# Reading an antibody interface with the copper chaperone CopZ

The surface covered by this antibody Fv consisted of two helices and their neighboring loops on CopZ, a copper chaperone from Nonomuraea. It offered small hydrophobic patches, polar and charged side chains, and exposed stretches of backbone.

Target sequence: MTLSVAVTGMSCGCSASTIRAQVLPLRGVERVEVDVLGGRVTVSGGPLLEESQVRAAIVEAGYKVAS

Starting design: VH: QVQLVESGGGVVQPGRSLRLSCAASGFTFSFGQMHWVRQAPGKGLEWVAVIFELTGRTYSVDSVKGRFTISRDNSKNTLFLQMNSLRAEDTAVYYCAKRMINEDDNSSYFVWGQGTTVTVSS VL: QSVLTQPPSVSAAPGQKVTISCSGSSSNLGNKDFSWYQQLPGTAPKLLIYDNNKRASGIPDRFSGSKSGTSTTLGITGLQTGDEADYYCGTRDDSPIALVFGGGTKLTVL

All structures and binding outcomes here were predictions, with no experiment behind them. Binder residues carry HC for the heavy chain or LC for the light chain, and are numbered sequentially along each chain; residues without a prefix belong to CopZ. Each variant was built on and compared with the working design, meaning the best one so far.

## The light-chain loops and the HC contacts at Glu60

Introducing LC Asp33→Trp left the predicted affinity about the same. In CDR-L1, the aspartate had formed a salt bridge with Lys64, whereas the tryptophan lay against Thr8, Gly9 and Lys64. Elsewhere, HC Arg99 lost contact with Gly62, and LC Arg92 with Tyr63. The new packing may have offset these losses, and the aspartate was kept.

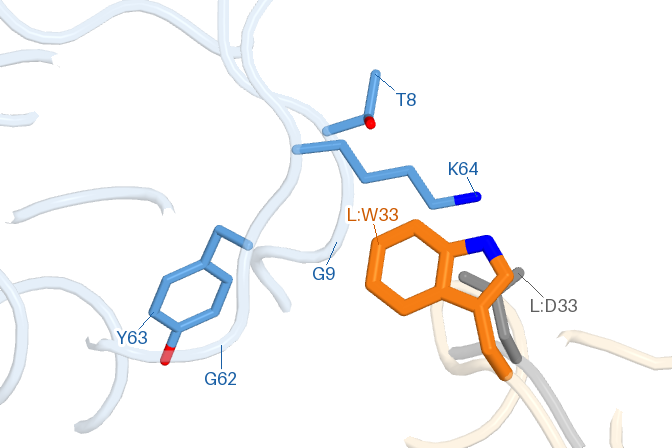
LC Asp33→Trp near Thr8, Gly9 and Lys64, with the old side chain in gray, the new one in orange and target residues in blue. In every panel, a dashed line is a polar contact in that particular model; a bond that most other predictions lack is treated as absent in the text.

The computed effect of LC Asp94→Trp on binding was strongly unfavorable. This CDR-L3 aspartate had hydrogen-bonded to Ser11, Ser15 and Tyr63 while resting against Cys14, Ser15 and Tyr63. The variant could not be placed reliably on CopZ, but a bulky indole probably suited this polar niche poorly.

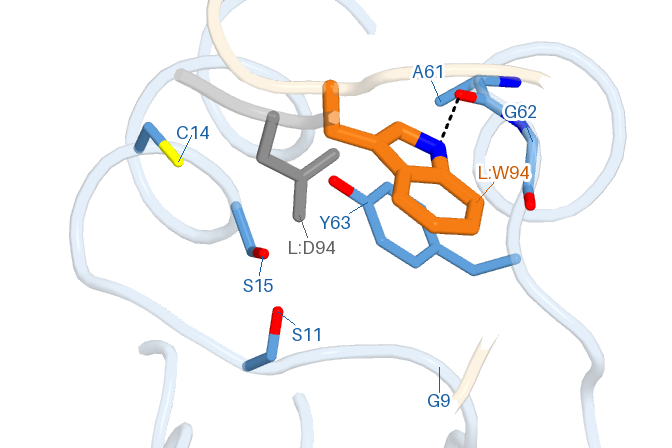
LC Asp94→Trp beside Ser11, Cys14, Ser15 and Tyr63.

Consider HC Arg99→Gly together with LC Asp94→Met: the pair greatly hurt predicted binding. The arginine, in CDR-H3, had bonded to the backbone of Val59 and Glu60 and touched Gly62. No trustworthy complex emerged. Both replacements removed hydrogen-bonding groups, so the damage could not be assigned to either alone.

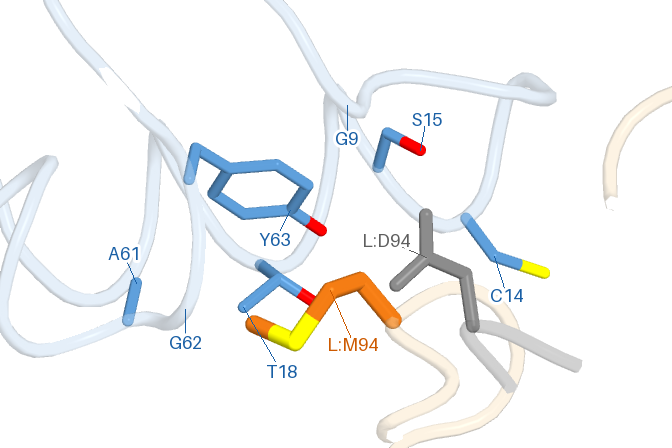
LC Asp94→Met near Cys14, Ser15 and Tyr63, with the variant laid onto the earlier design's pose.

The binder bearing LC Asp94→Asn underperformed the working design in predicted binding, and its position on CopZ was uncertain. Asparagine preserved the size of aspartate but exchanged a charged oxygen for an amide donor. The loss, milder than with tryptophan, suggested that both compactness and a carboxylate suited the target's cluster of hydroxyls.

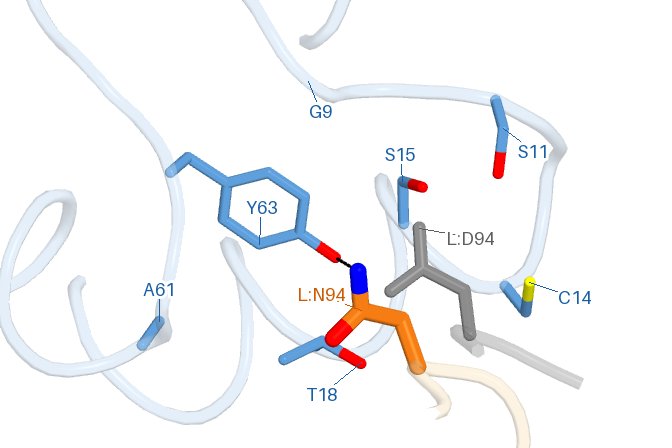
LC Asp94→Asn with Ser11, Ser15 and Tyr63.

Between the working design and a variant combining HC Leu54→Asn with LC Asn31→His, the better predicted binder was the working design. The CDR-H2 leucine had covered Ala57 and Glu60 and bonded to Glu60 through its backbone. LC Asn31 had touched Gly9 and bonded to the Met10 backbone. With no dependable model of the variant, the cause remained unresolved.

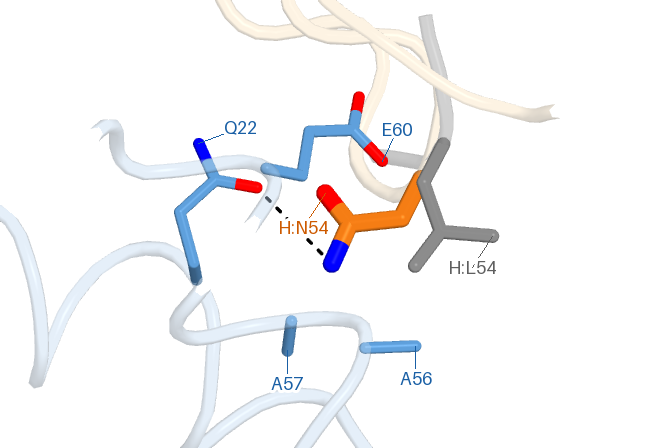
HC Leu54→Asn near Ala56, Ala57 and Glu60.

Introducing LC Asn31→Asp roughly preserved the expected affinity. The aspartate sat against Gly9, Met10 and Ser11 but lacked the hydrogen bond to Met10. Packing also lapsed between HC Arg99 and Gly62, LC Arg92 and Tyr63, and LC Asp94 and Ser15. The Met10 bond thus seemed dispensable, though the replacement was not adopted.

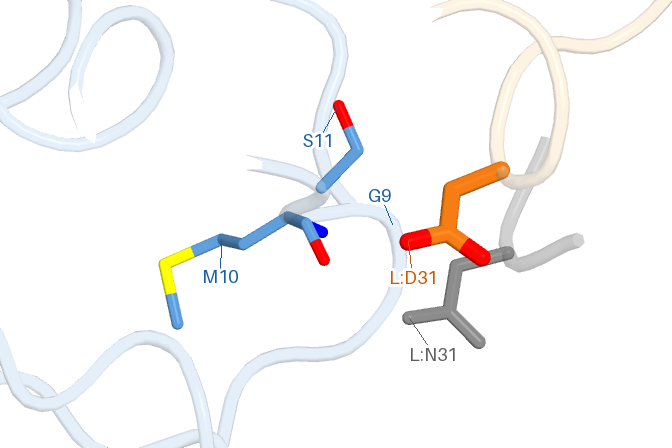
LC Asn31→Asp alongside Gly9, Met10 and Ser11.

For LC Ser95→Met, the modelled effect on binding was essentially neutral. The CDR-L3 serine had only grazed Cys12 and Cys14, while methionine settled against Cys14. HC Arg57 gained contact with Gln22, but HC Arg99 no longer packed against Gly62, nor LC Asp94 against Tyr63. These shifts may have cancelled out, and the starting sequence remained the working design.

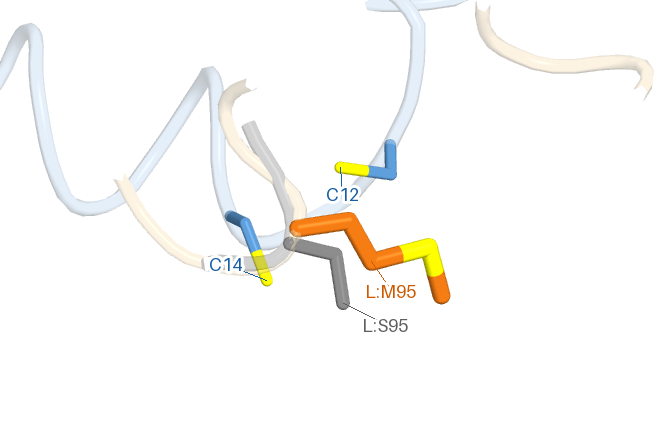
LC Ser95→Met beside Cys12 and Cys14.

## CDR-L3 at Gly62 and Tyr63

Now take LC Pro96→Asn, which helped predicted binding. Proline had made no lasting contact, whereas asparagine hydrogen-bonded to the Gly62 backbone and lay against Gly62 and Tyr63. The LC Ser95 backbone also gained a bond to Thr18, and LC Asn31 reached Ser11. In exchange, LC Asn31 and LC Lys32 lost their bonds to the Met10 and Gly9 backbones, and HC Arg99 left Gly62. Replacing the rigid ring with an amide plausibly let CDR-L3 seat itself better. This variant became the working design.

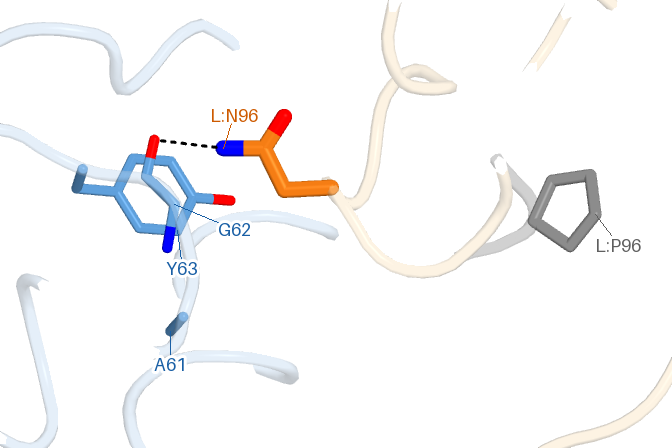
LC Pro96→Asn near Gly62 and Tyr63, with the old binder laid onto the new pose.

The binder bearing LC Asn96→Gly fell far short of the working design in computed binding, and no clear binding mode was found. Glycine had no side chain to offer Gly62 or Tyr63, and it may also have made the loop too flexible.

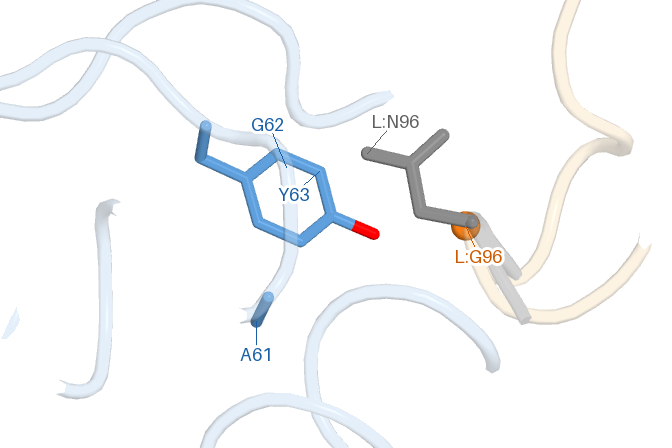
LC Asn96→Gly with Ala61, Gly62 and Tyr63.

Of the working design and the LC Asn96→Phe variant, the former was predicted to bind far better. The variant's placement was unreliable. Phenylalanine could not reproduce the amide's bond to Gly62, and its ring may have been too large for the site. LC Asn96 stayed.

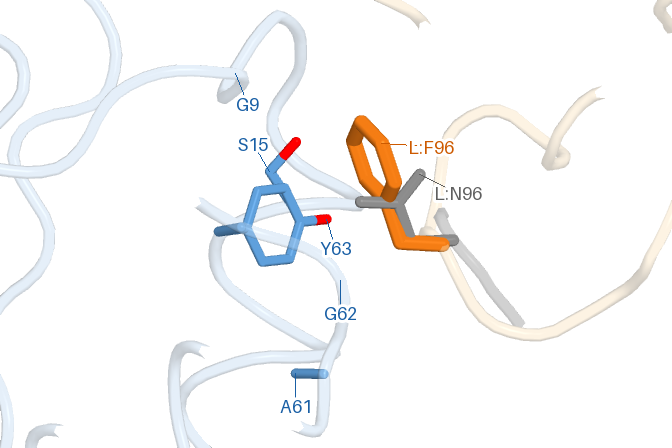
LC Asn96→Phe near Ser15, Gly62 and Tyr63.

## The heavy-chain loops across the helices and Lys64

Introducing HC Phe52→Glu sharply lowered the predicted affinity. This CDR-H2 ring had spanned both helices, touching Gln22, Glu60 and Ala61. The modelling gave no convincing arrangement for the variant, but losing a broad nonpolar surface and bringing a negative charge near Glu60 were both likely penalties.

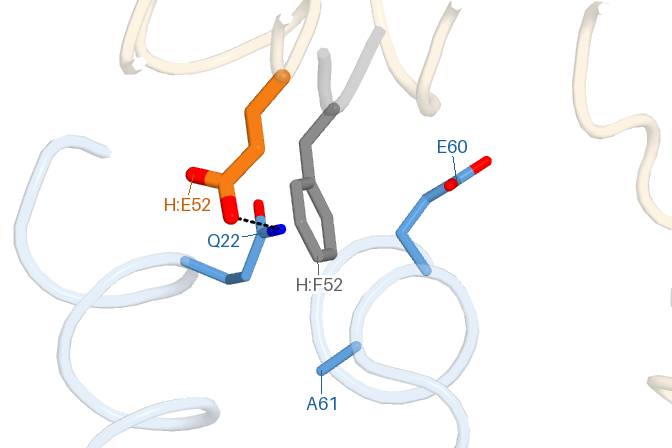
HC Phe52→Glu among Gln22, Glu60 and Ala61.

The computed effect of HC Asn106→Gln on binding was strongly favorable. At this CDR-H3 position, both amides touched Val59 and Lys64 and hydrogen-bonded to the Val65 backbone. The only difference in contacts was the loss of the salt bridge from LC Asp33 to Lys64, so they did not explain the gain. The extra methylene might have allowed a less strained bond. The replacement entered the working design.

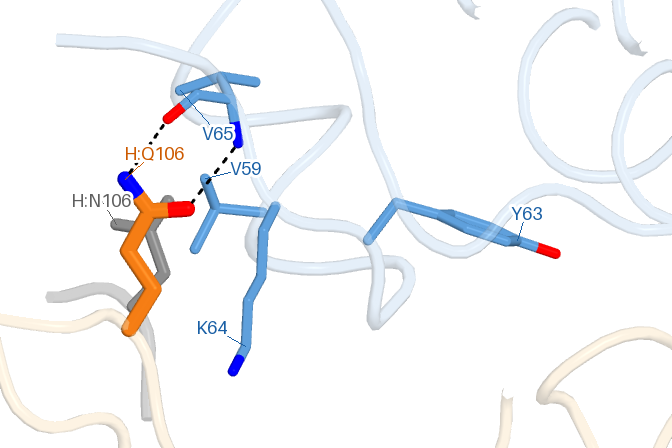
HC Asn106→Gln beside Val59, Lys64 and Val65.

Turn to HC Leu54→Phe, which hurt predicted binding. Like leucine in the working design, phenylalanine covered Ala56 and Ala57 and kept the backbone bond to Glu60. It even added packing against Glu60, so no lost contact accounted for the decline. Perhaps the rigid ring fitted this shallow helical face less comfortably.

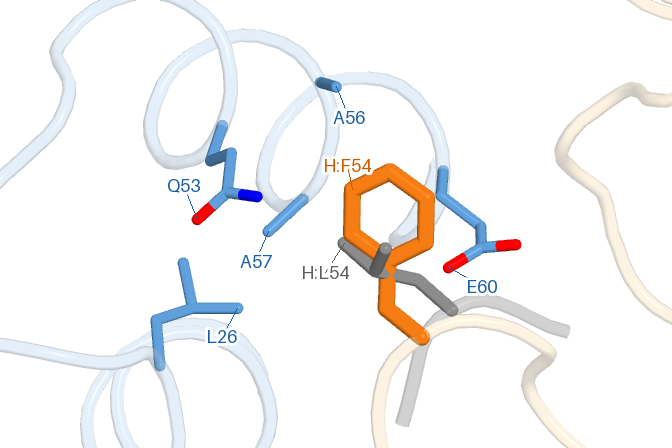
HC Leu54→Phe with Ala56, Ala57 and Glu60.

The binder bearing both HC Arg99→Phe and LC Asn31→Gly was expected to bind less well than the working design. Phenylalanine touched Gly62 but gave up the arginine's bonds to the Val59 and Glu60 backbones, while glycine lost the contact with Ser11. Leaving backbone carbonyls without their donor was a plausible cost, although neither replacement was tested alone.

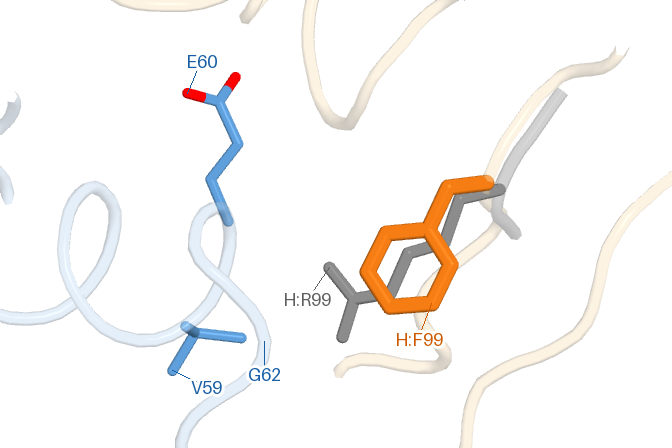
HC Arg99→Phe near Val59, Glu60 and Gly62.

## CDR-L3 and CDR-H2 along the first helix

Between the working design and the LC Ser95→Ala variant, neither was clearly the better predicted binder. Alanine retained both the contact with Cys14 and the main-chain bond to Thr18, which suggested that the hydroxyl contributed little. Serine was kept.

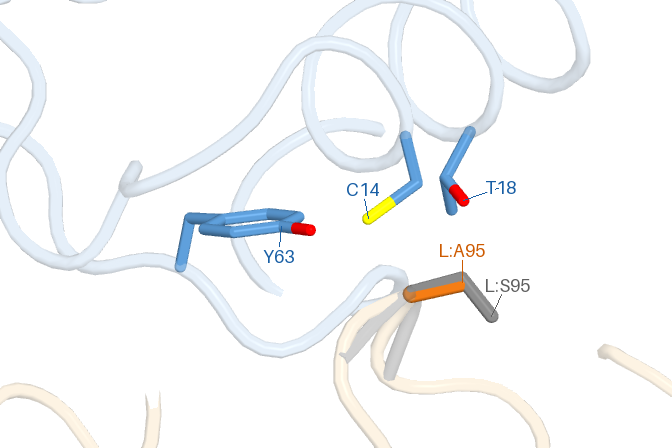
LC Ser95→Ala beside Cys14 and Thr18.

Introducing HC Glu53→Gly together with HC Arg57→Asn raised the predicted affinity. Glycine preserved the bond from the CDR-H2 backbone to Glu60, and asparagine hydrogen-bonded to the backbone of Ala21, a residue that arginine had merely leaned on. HC Thr55 gained contact with Pro25, while HC Gln106 lost contact with Val59. The new bond or the removal of a negative charge near Glu60 could have helped, but their shares were not separable. Both replacements were carried forward.

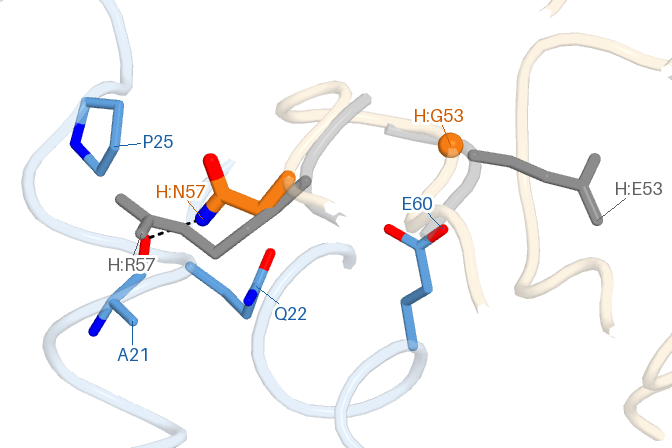
HC Glu53→Gly and HC Arg57→Asn with Ala21, Gln22, Pro25 and Glu60.

For LC Asn96→Glu, the modelled effect on binding was about neutral. Glutamate gave up the bond to Gly62, touched Cys14 and Tyr63, and bonded to Ser11, Ser15 and Tyr63, the original partners of LC Asp94. LC Arg92 took over the Gly62 backbone, while LC Ser95 lost its contacts with Cys14 and Thr18. One polar network apparently substituted for another, and asparagine was retained.

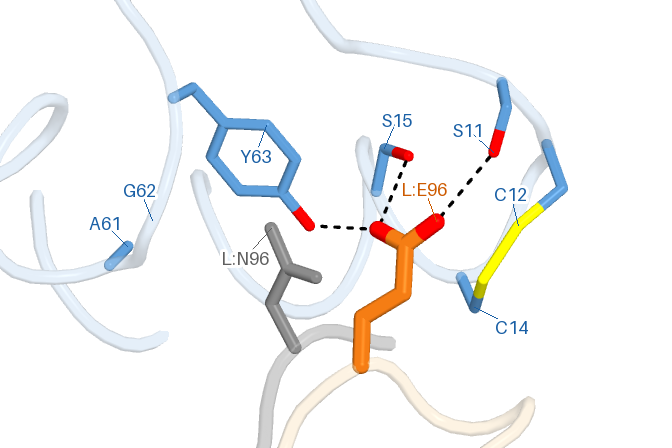
LC Asn96→Glu among Ser11, Ser15, Gly62 and Tyr63.

## The interface as a whole

The best design combined LC Pro96→Asn, HC Asn106→Gln, HC Glu53→Gly and HC Arg57→Asn. It was predicted to bind far better than the starting design, and its interface was modelled with confidence.

Final design: VH: QVQLVESGGGVVQPGRSLRLSCAASGFTFSFGQMHWVRQAPGKGLEWVAVIFGLTGNTYSVDSVKGRFTISRDNSKNTLFLQMNSLRAEDTAVYYCAKRMINEDDQSSYFVWGQGTTVTVSS VL: QSVLTQPPSVSAAPGQKVTISCSGSSSNLGNKDFSWYQQLPGTAPKLLIYDNNKRASGIPDRFSGSKSGTSTTLGITGLQTGDEADYYCGTRDDSNIALVFGGGTKLTVL

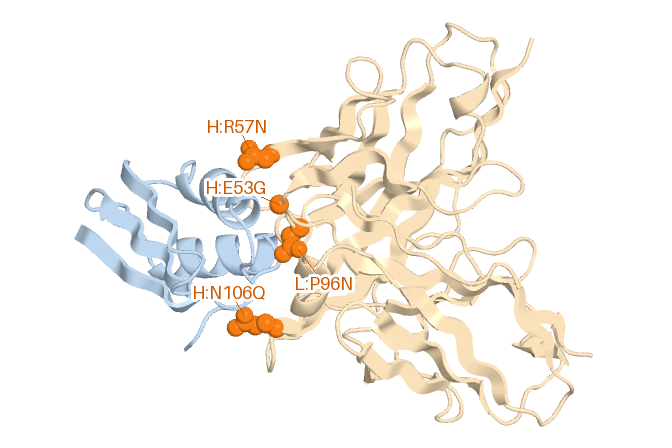
The whole final complex, with CopZ in pale blue, the binder in pale orange and the side chains that differ from the start as orange spheres.

The predictions favored a heavy chain gathered around Glu60, which received bonds from the backbones of HC Gly32, HC Gly53 and HC Leu54. Nonpolar cover on the helices came from aromatic HC Phe31 and HC Phe52 and from aliphatic HC Leu54, while HC Thr55 and HC Tyr59 bonded to Gln22.

They also favored polar side chains that reached the exposed CopZ backbone. The clearest cases were HC Gln106 at Val65 and LC Asn96 at Gly62, although glutamate served about as well at LC position 96 through other partners. Support for HC Arg99 at Val59 and Glu60, and for HC Asn57 at Ala21, came only from paired replacements.

LC positions 31, 33 and 95 tolerated the single replacements tried. LC position 94 preferred aspartate in the starting design, though it was not among the final contacts. The choices to avoid, by these predictions, were tryptophan or asparagine there, glycine, phenylalanine or proline at LC position 96, glutamate at HC position 52, and phenylalanine at HC position 54.